Client: A phenylalanine sits at one end of this helical site on Ribonuclease 3, an enzyme that cuts double-stranded RNA, here from a Gammaproteobacteria bacterium.

The target sequence is MEQLQAQLGYVFTDVTGLKLALTHRSAAGLHNERLEFLGDAVLELVVTHRLYHQFPGVDEGRLSRFRAQLVRKESLASKARELGVGRHLILGPGERQSGGWERDSILADSLEAILGAIYLEAGVQTVTELITDWFEDQFNRLDARRVIKDSKTALQEFLQAEGMPLPTYALLQTTGLGHQQRFTVTCTCQLLATPAVAEGDSIKQAEQKAAETCLAQLHREKPNG

The starting minibinder is MSRAERIAALRREIAESSAELDREMAEVVANAGSPRAPELRRKARRMYRYIMGLYERLEEELR

Folding the sequences together gives this model.
Amino acid sequence: MEQLQAQLGYVFTDVTGLKLALTHRSAAGLHNERLEFLGDAVLELVVTHRLYHQFPGVDEGRLSRFRAQLVRKESLASKARELGVGRHLILGPGERQSGGWERDSILADSLEAILGAIYLEAGVQTVTELITDWFEDQFNRLDARRVIKDSKTALQEFLQAEGMPLPTYALLQTTGLGHQQRFTVTCTCQLLATPAVAEGDSIKQAEQKAAETCLAQLHREKPNG
Amino acid sequence: MSRAERIAALRREIAESSAELDREMAEVVANAGSPRAPELRRKARRMYRYIMGLYERLEEELR
């Protein structure tokens, strides 16, 4: 268990939670299914938030596809293997003899259960840091394929859904010379007291970045109950 | 408001919001398999986003 905790990057205060997370239903009546459910929800929180900020101009449908790619059974099983989870699984004799310690579904479920156990013991900031670290390469590969989507369109859709007027863009400043010119643009909407401000290599790019900043600020409001 | 007061306020809000998230996550687990689960998960996601924003602001103040 010490080797597994080192690979996870988290040391449990009470290893009973880790042991439960590693226990497949074939081995015991008390097993990892509730922890798995919690871990699935925790993983969704962290991954959704990261993708939302990493791809501010991307629509909900595409964000959902990115999320599914990262959290599907095969992806989680691959991560579980990388972290050495399989050899620590607690399986019943039949499941062990049939190679259950290598089965994608068992590995993926146990990784989610481990996240659930960590969340219960250490809270949301700790699991955020762990998931970010574990999946950094996967997030970065998505980032390498990123296309700046039309944030202006996304902001317009958000405001229309709220019944608000369209945003207003204004060029505030141009600095630099020639091909090194930088354009500073403001994005004003009725829901924000202070205009969002951004810089870009063209007025269009600056407007997209300003819209992106505006969306991010609108989403920072505390949710109502 | 002083820097120290802003930091203290952020720490209080983080603690309160984290306690609320814990309650929301417990509700998600209690309603596993229920038709309510997707909406409860969406509510928790909104609270999580808010908390992460608070941590970002706290880090800026501590820099």

How do they meet?

Consultant: All structures and outcomes here come from computation rather than measurement. The binder lays two helices across the site. From the first, Leu21, Met25 and Val29 cover a nonpolar stretch that includes target Phe37, Leu38, Leu45 and Val124. From the second, Arg41 and Arg45 meet acidic target residues, while Tyr48 settles beside target Leu45, Val46 and His49. Every change is in the binder, and each variant is compared with the reference, the best design so far.

Client: What happens with Glu13Ser/Asp22Pro?

Consultant: Predicted binding is far weaker, with no reliable placement of the binder. In the reference, Glu13 forms a salt bridge with target Lys222 and Asp22 hydrogen-bonds to target Tyr119. Serine lacks the charge, and proline probably distorts the first helix as well as removing the hydrogen-bond partner.

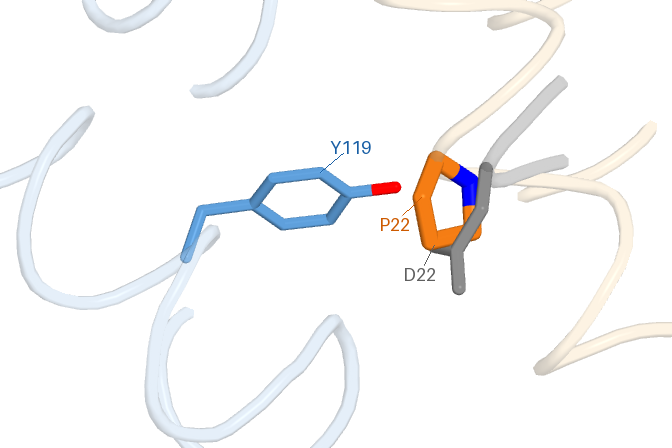
Asp22Pro near target Tyr119, with the old side chain gray, the new one orange and target residues blue. In every panel, a dashed line is a polar contact in that particular model; only those that persist from model to model count as bonds in the text.

Client: And Asp22Glu/Met52His?

Consultant: That pair is computed to be highly unfavorable, and the complex becomes uncertain. Glutamate keeps the charge but may overreach target Tyr119. Met52, on the second helix, rests against target His49 and Thr128, where a rigid, polar ring may fit less well than a flexible chain.

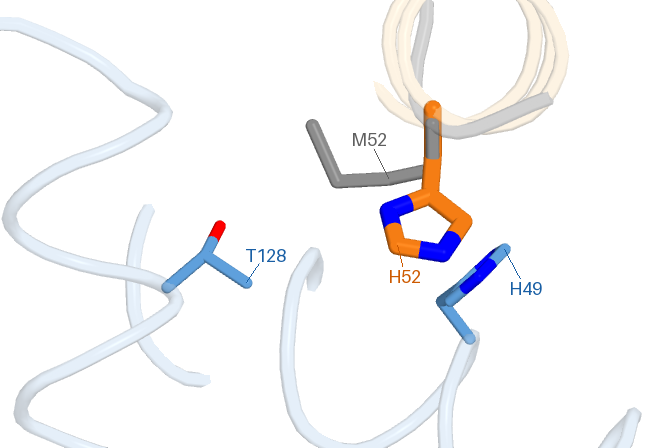
Met52His beside target His49 and Thr128.

Client: How about Asp22Asn/Met52Leu?

Consultant: Predicted binding is again much weaker, without a dependable pose. Asparagine keeps the size but loses the charge facing target Tyr119, and leucine stays nonpolar but adds a branch near target His49. Either subtle difference could be responsible.

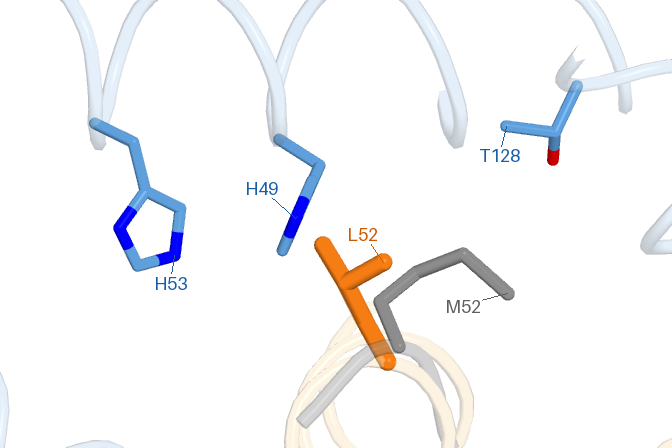
Met52Leu with target His49, His53 and Thr128.

Client: What does Ala32Tyr/Arg57Lys do?

Consultant: It is computed to be unfavorable. Tyrosine in the binder's loop touches target Phe37, as alanine does. Arg57 lies against target Arg220 despite their like charges, whereas lysine makes no lasting contact. That lost packing may count, or the loop may accommodate a large ring poorly.

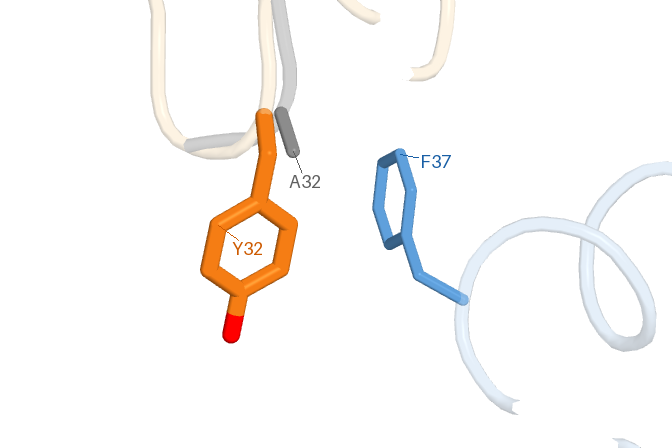
Ala32Tyr next to target Phe37.

Client: What about Leu21Asn/Met52Arg?

Consultant: Predicted binding is far weaker, and no clear docking emerges. Leu21 covers target Val124, and Met52 covers target His49 and Thr128. An amide and a charged group are costly to withdraw from water, which plausibly makes them poor replacements at these packing positions.

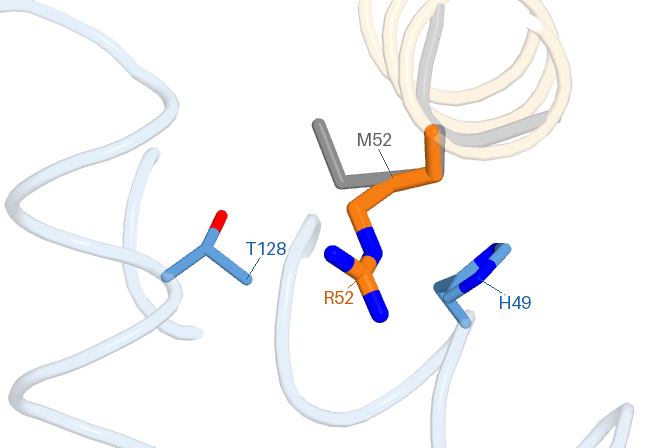
Met52Arg near target His49 and Thr128.

Client: How does Val28Ser/Ala32Val fare?

Consultant: It is computed to be strongly unfavorable. Val28 grazes target Phe37 and Ala41, while serine grazes only Phe37. Valine in the loop keeps alanine's contact with that ring. Farther away, binder Met25 loses contact with target Tyr119, suggesting that the first helix sits differently.

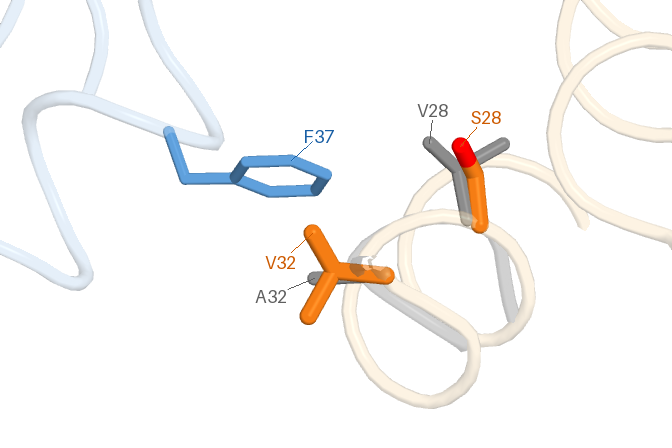
Val28Ser and Ala32Val around target Phe37.

Client: And Glu13Arg/Tyr48Arg?

Consultant: Predicted binding is much weaker, with the binder's position unresolved. Binder Tyr48 nestles against target Leu45, Val46, His49 and Val124 and hydrogen-bonds to Thr128. Arginine would bring charge into that largely nonpolar pocket, while the other change puts a like charge opposite target Lys222.

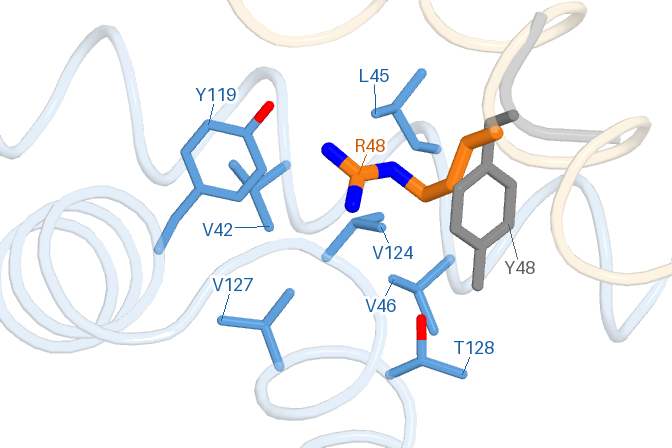
Tyr48Arg among target Leu45, Val46, Val124 and Thr128.

Client: What comes of Arg41Ser/Tyr50Ser?

Consultant: The pair is computed to be very unfavorable and yields no trustworthy complex. Binder Arg41 forms salt bridges with target Asp40 and Glu44 and leans on Ala41. Binder Tyr50 lies against target Glu221, Lys222 and Pro223. Serine is probably too short to replace either set of contacts.

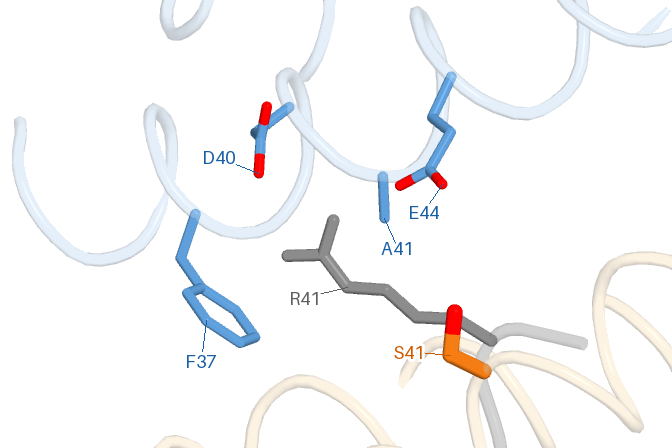
Arg41Ser with target Phe37, Asp40, Ala41 and Glu44.

Client: How about Met25Leu/Arg45Gln?

Consultant: Predicted binding is stronger, and this variant becomes the reference. Leu25 keeps methionine's contacts with target Leu38, Leu45 and Tyr119 but drops Ala41 and Val42. Gln45 gives up the salt bridge to target Glu44, still rests on target Leu45 and Thr48, and adds a hydrogen bond to the backbone of that leucine. Binder Asp22 now also presses against target Tyr119. A better local fit may outweigh the lost contacts, though neither change can be credited alone.

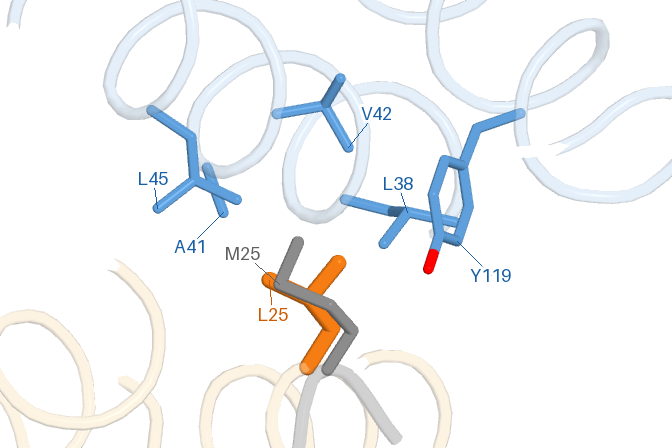
Met25Leu among target Leu38, Ala41, Val42, Leu45 and Tyr119.

Client: What does Asp22Lys/Tyr48Phe do?

Consultant: Predicted binding is far weaker than for the new reference, and the pose is in doubt. Lysine cannot accept a hydrogen bond from target Tyr119. Phenylalanine keeps the ring but lacks the hydroxyl that bonds to target Thr128. Since Asp22 also changes, the value of that hydroxyl remains open.

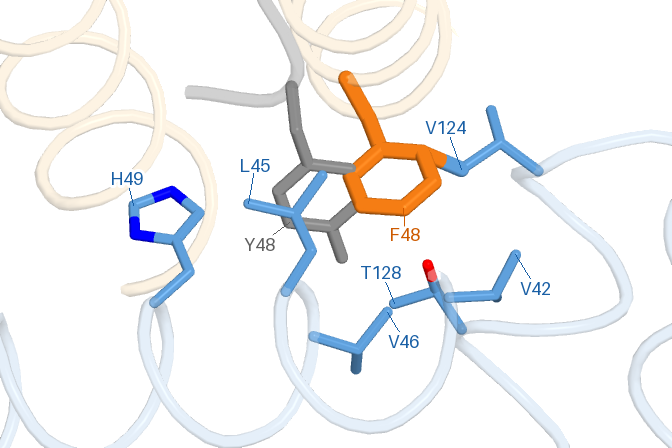
Tyr48Phe among target Leu45, Val46, His49, Val124 and Thr128.

Client: And Leu25Ala/Arg41Leu?

Consultant: This is computed to be highly unfavorable, with no settled binding mode. Alanine likely leaves a gap over target Leu38, Leu45 and Tyr119, and leucine cannot replace arginine's salt bridges to target Asp40 and Glu44.

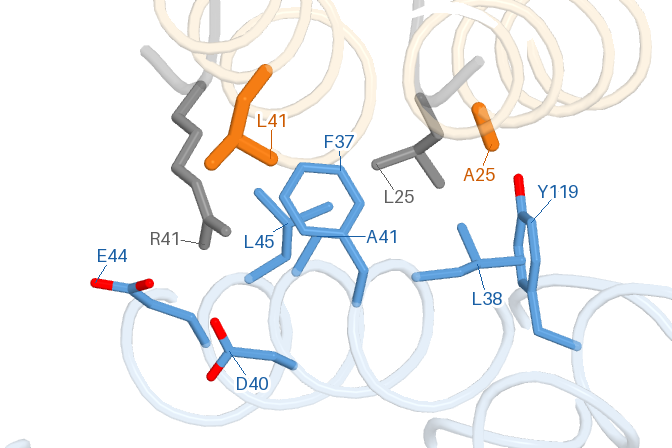
Leu25Ala and Arg41Leu with target Leu38, Asp40, Glu44, Leu45 and Tyr119.

Client: What about Gln45Trp/Tyr48Thr?

Consultant: Predicted binding is much weaker, and the binder cannot be placed reliably. Tryptophan may crowd the spot where glutamine bonds to the backbone of target Leu45. Threonine, one helical turn along, is probably too small to fill the tyrosine's pocket or reach target Thr128.

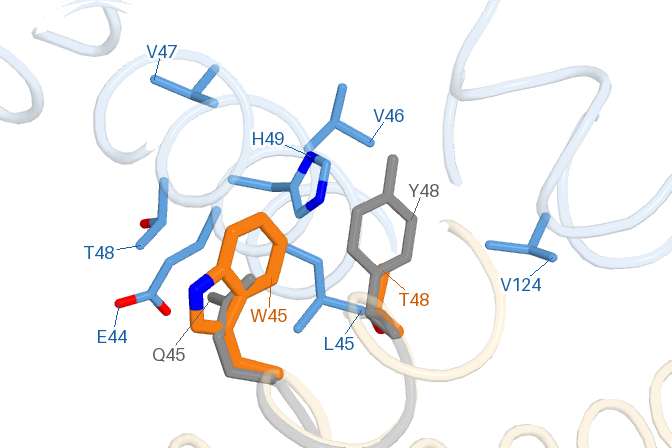
Gln45Trp and Tyr48Thr near target Leu45, Val46, Thr48 and His49.

Client: How does Val28Thr/Tyr55Leu fare?

Consultant: It is computed to be strongly unfavorable. Threonine loses valine's light touch on target Phe37 and Ala41, while leucine keeps tyrosine's contact with target Gln125. Binder Arg41 also loses its salt bridge to target Asp40 and its contact with Ala41, so the cost may come partly from disturbing that residue.

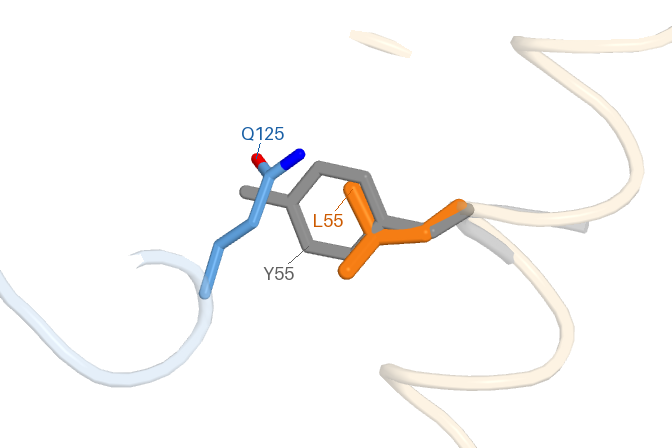
Tyr55Leu beside target Gln125.

Client: What happens with Ala44Ile/Arg49Tyr?

Consultant: Predicted binding is far weaker, leaving no convincing pose. Binder Ala44 only brushes target Leu45, and isoleucine may not have room there. Binder Arg49, which in this reference lies against target His49 and Tyr52, becomes a stiff ring that may fit them poorly.

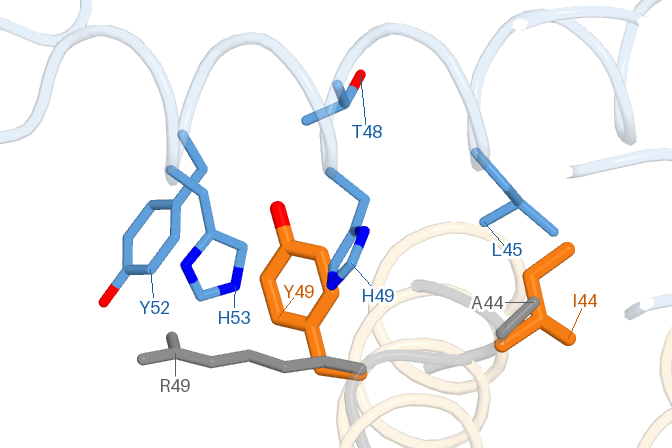
Ala44Ile and Arg49Tyr near target Leu45, His49 and Tyr52.

Client: And Leu25Glu/Tyr55Glu?

Consultant: The pair is computed to be very unfavorable, and its docking is uncertain. Glutamate at binder position 25 would bury a charge against target Leu38 and Leu45, a likely penalty. The other glutamate removes the ring lying on target Gln125.

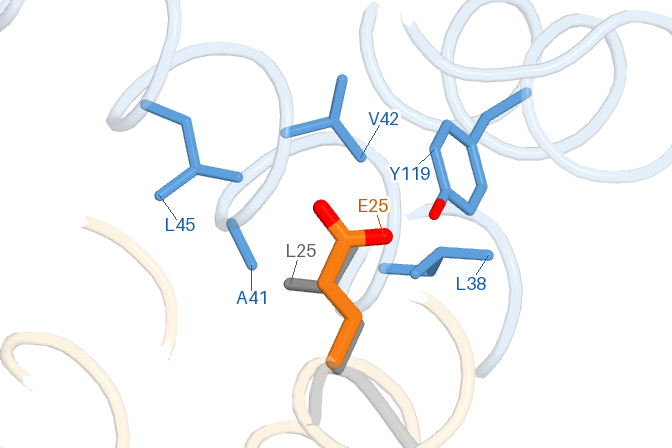
Leu25Glu among target Leu38, Val42, Leu45 and Tyr119.

Client: How about Ala44Trp/Arg49Phe?

Consultant: Predicted binding is much weaker, with no dependable complex. As with the isoleucine and tyrosine pair, more bulk faces target Leu45 and a ring replaces the arginine beside target His49 and Tyr52. Crowding is plausible at either place.

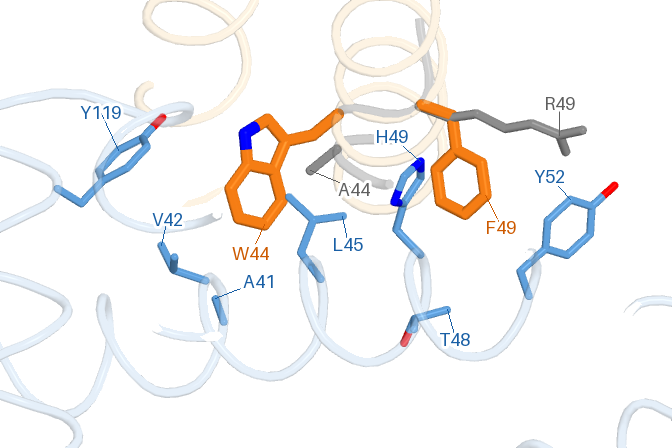
Ala44Trp and Arg49Phe with target Leu45, Thr48, His49 and Tyr52.

Client: What does Ala32Ser/Ala44Glu do?

Consultant: It is computed to be highly unfavorable, and the arrangement is unresolved. Serine adds a polar group where the loop meets target Phe37, and glutamate brings size and charge toward target Leu45. Every replacement of binder Ala44 is larger, which is consistent with limited room, but each comes with a second change.

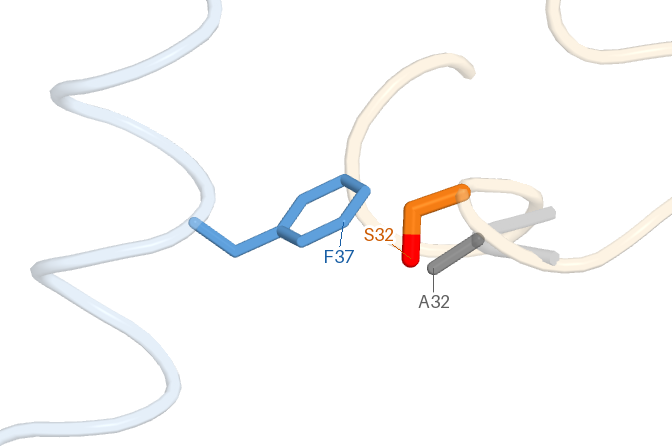
Ala32Ser next to target Phe37.

Client: What about Ala37Glu/Arg49Asn?

Consultant: This pair is computed to be favorable and becomes the reference. Binder Ala37 has no lasting target contact, but glutamate reaches target Phe37, presumably with the nonpolar part of its chain. Binder Val28 now sits firmly against the same ring. Asn49 keeps arginine's contact with target His49 and lets go of Tyr52. Better enclosure of the phenylalanine may explain the gain, although the asparagine could also contribute.

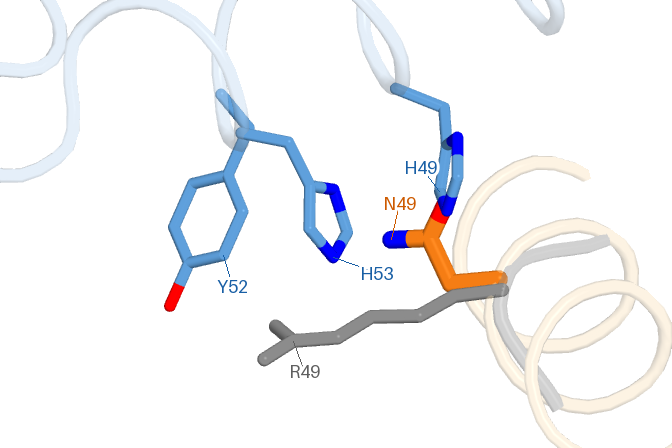
Arg49Asn with target His49, Tyr52 and His53.

Client: Which design is best overall?

Consultant: The one carrying Met25Leu/Ala37Glu/Arg45Gln/Arg49Asn. Its predicted binding is far stronger than the starting design's, and its interface is modelled with confidence. The initial contacts with the target's C-terminal end, including Lys222, are no longer part of it.

Its sequence is MSRAERIAALRREIAESSAELDRELAEVVANAGSPREPELRRKAQRMYNYIMGLYERLEEELR

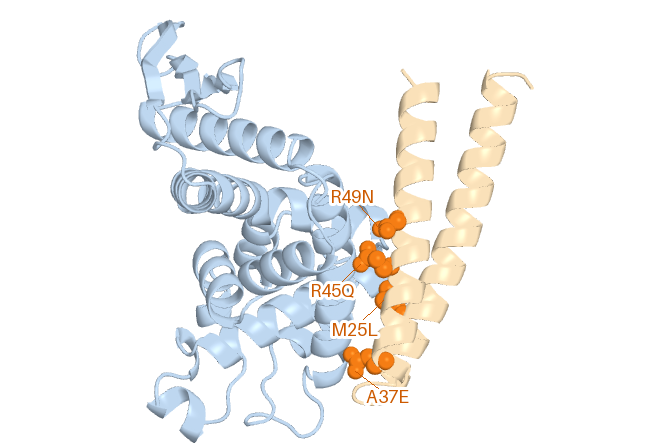
The whole final complex, with the target pale blue, the binder pale orange and side chains that differ from the start as orange spheres.

Client: What does this target want from a binder?

Consultant: The predictions favor nonpolar cover along the first helix: Leu21 on target Val124, Leu25 on target Leu38, Leu45 and Tyr119, and Val28 and Val29 on target Phe37. Binder Ala32 and Glu37 complete the surroundings of that ring. On the second helix, they favor Tyr48 in the pocket formed by target Leu45, Val46, His49 and Val124, with flexible Met52 against target His49 and Tyr55 against target Gln125.

The favored polar groups have specific partners. Binder Asp22 bonds to target Tyr119, Arg41 to target Asp40 and Glu44, Gln45 to the backbone of target Leu45, and the Tyr48 hydroxyl to target Thr128. A compact asparagine is accommodated at binder position 49.

The predictions disfavor charge or lost bulk at binder positions 25 and 48, polar replacements at 21, 28 and 52, larger side chains at 44, rings at 49, and giving up Asp22 or Arg41. Because all changes come in pairs, these preferences for individual positions remain inferences.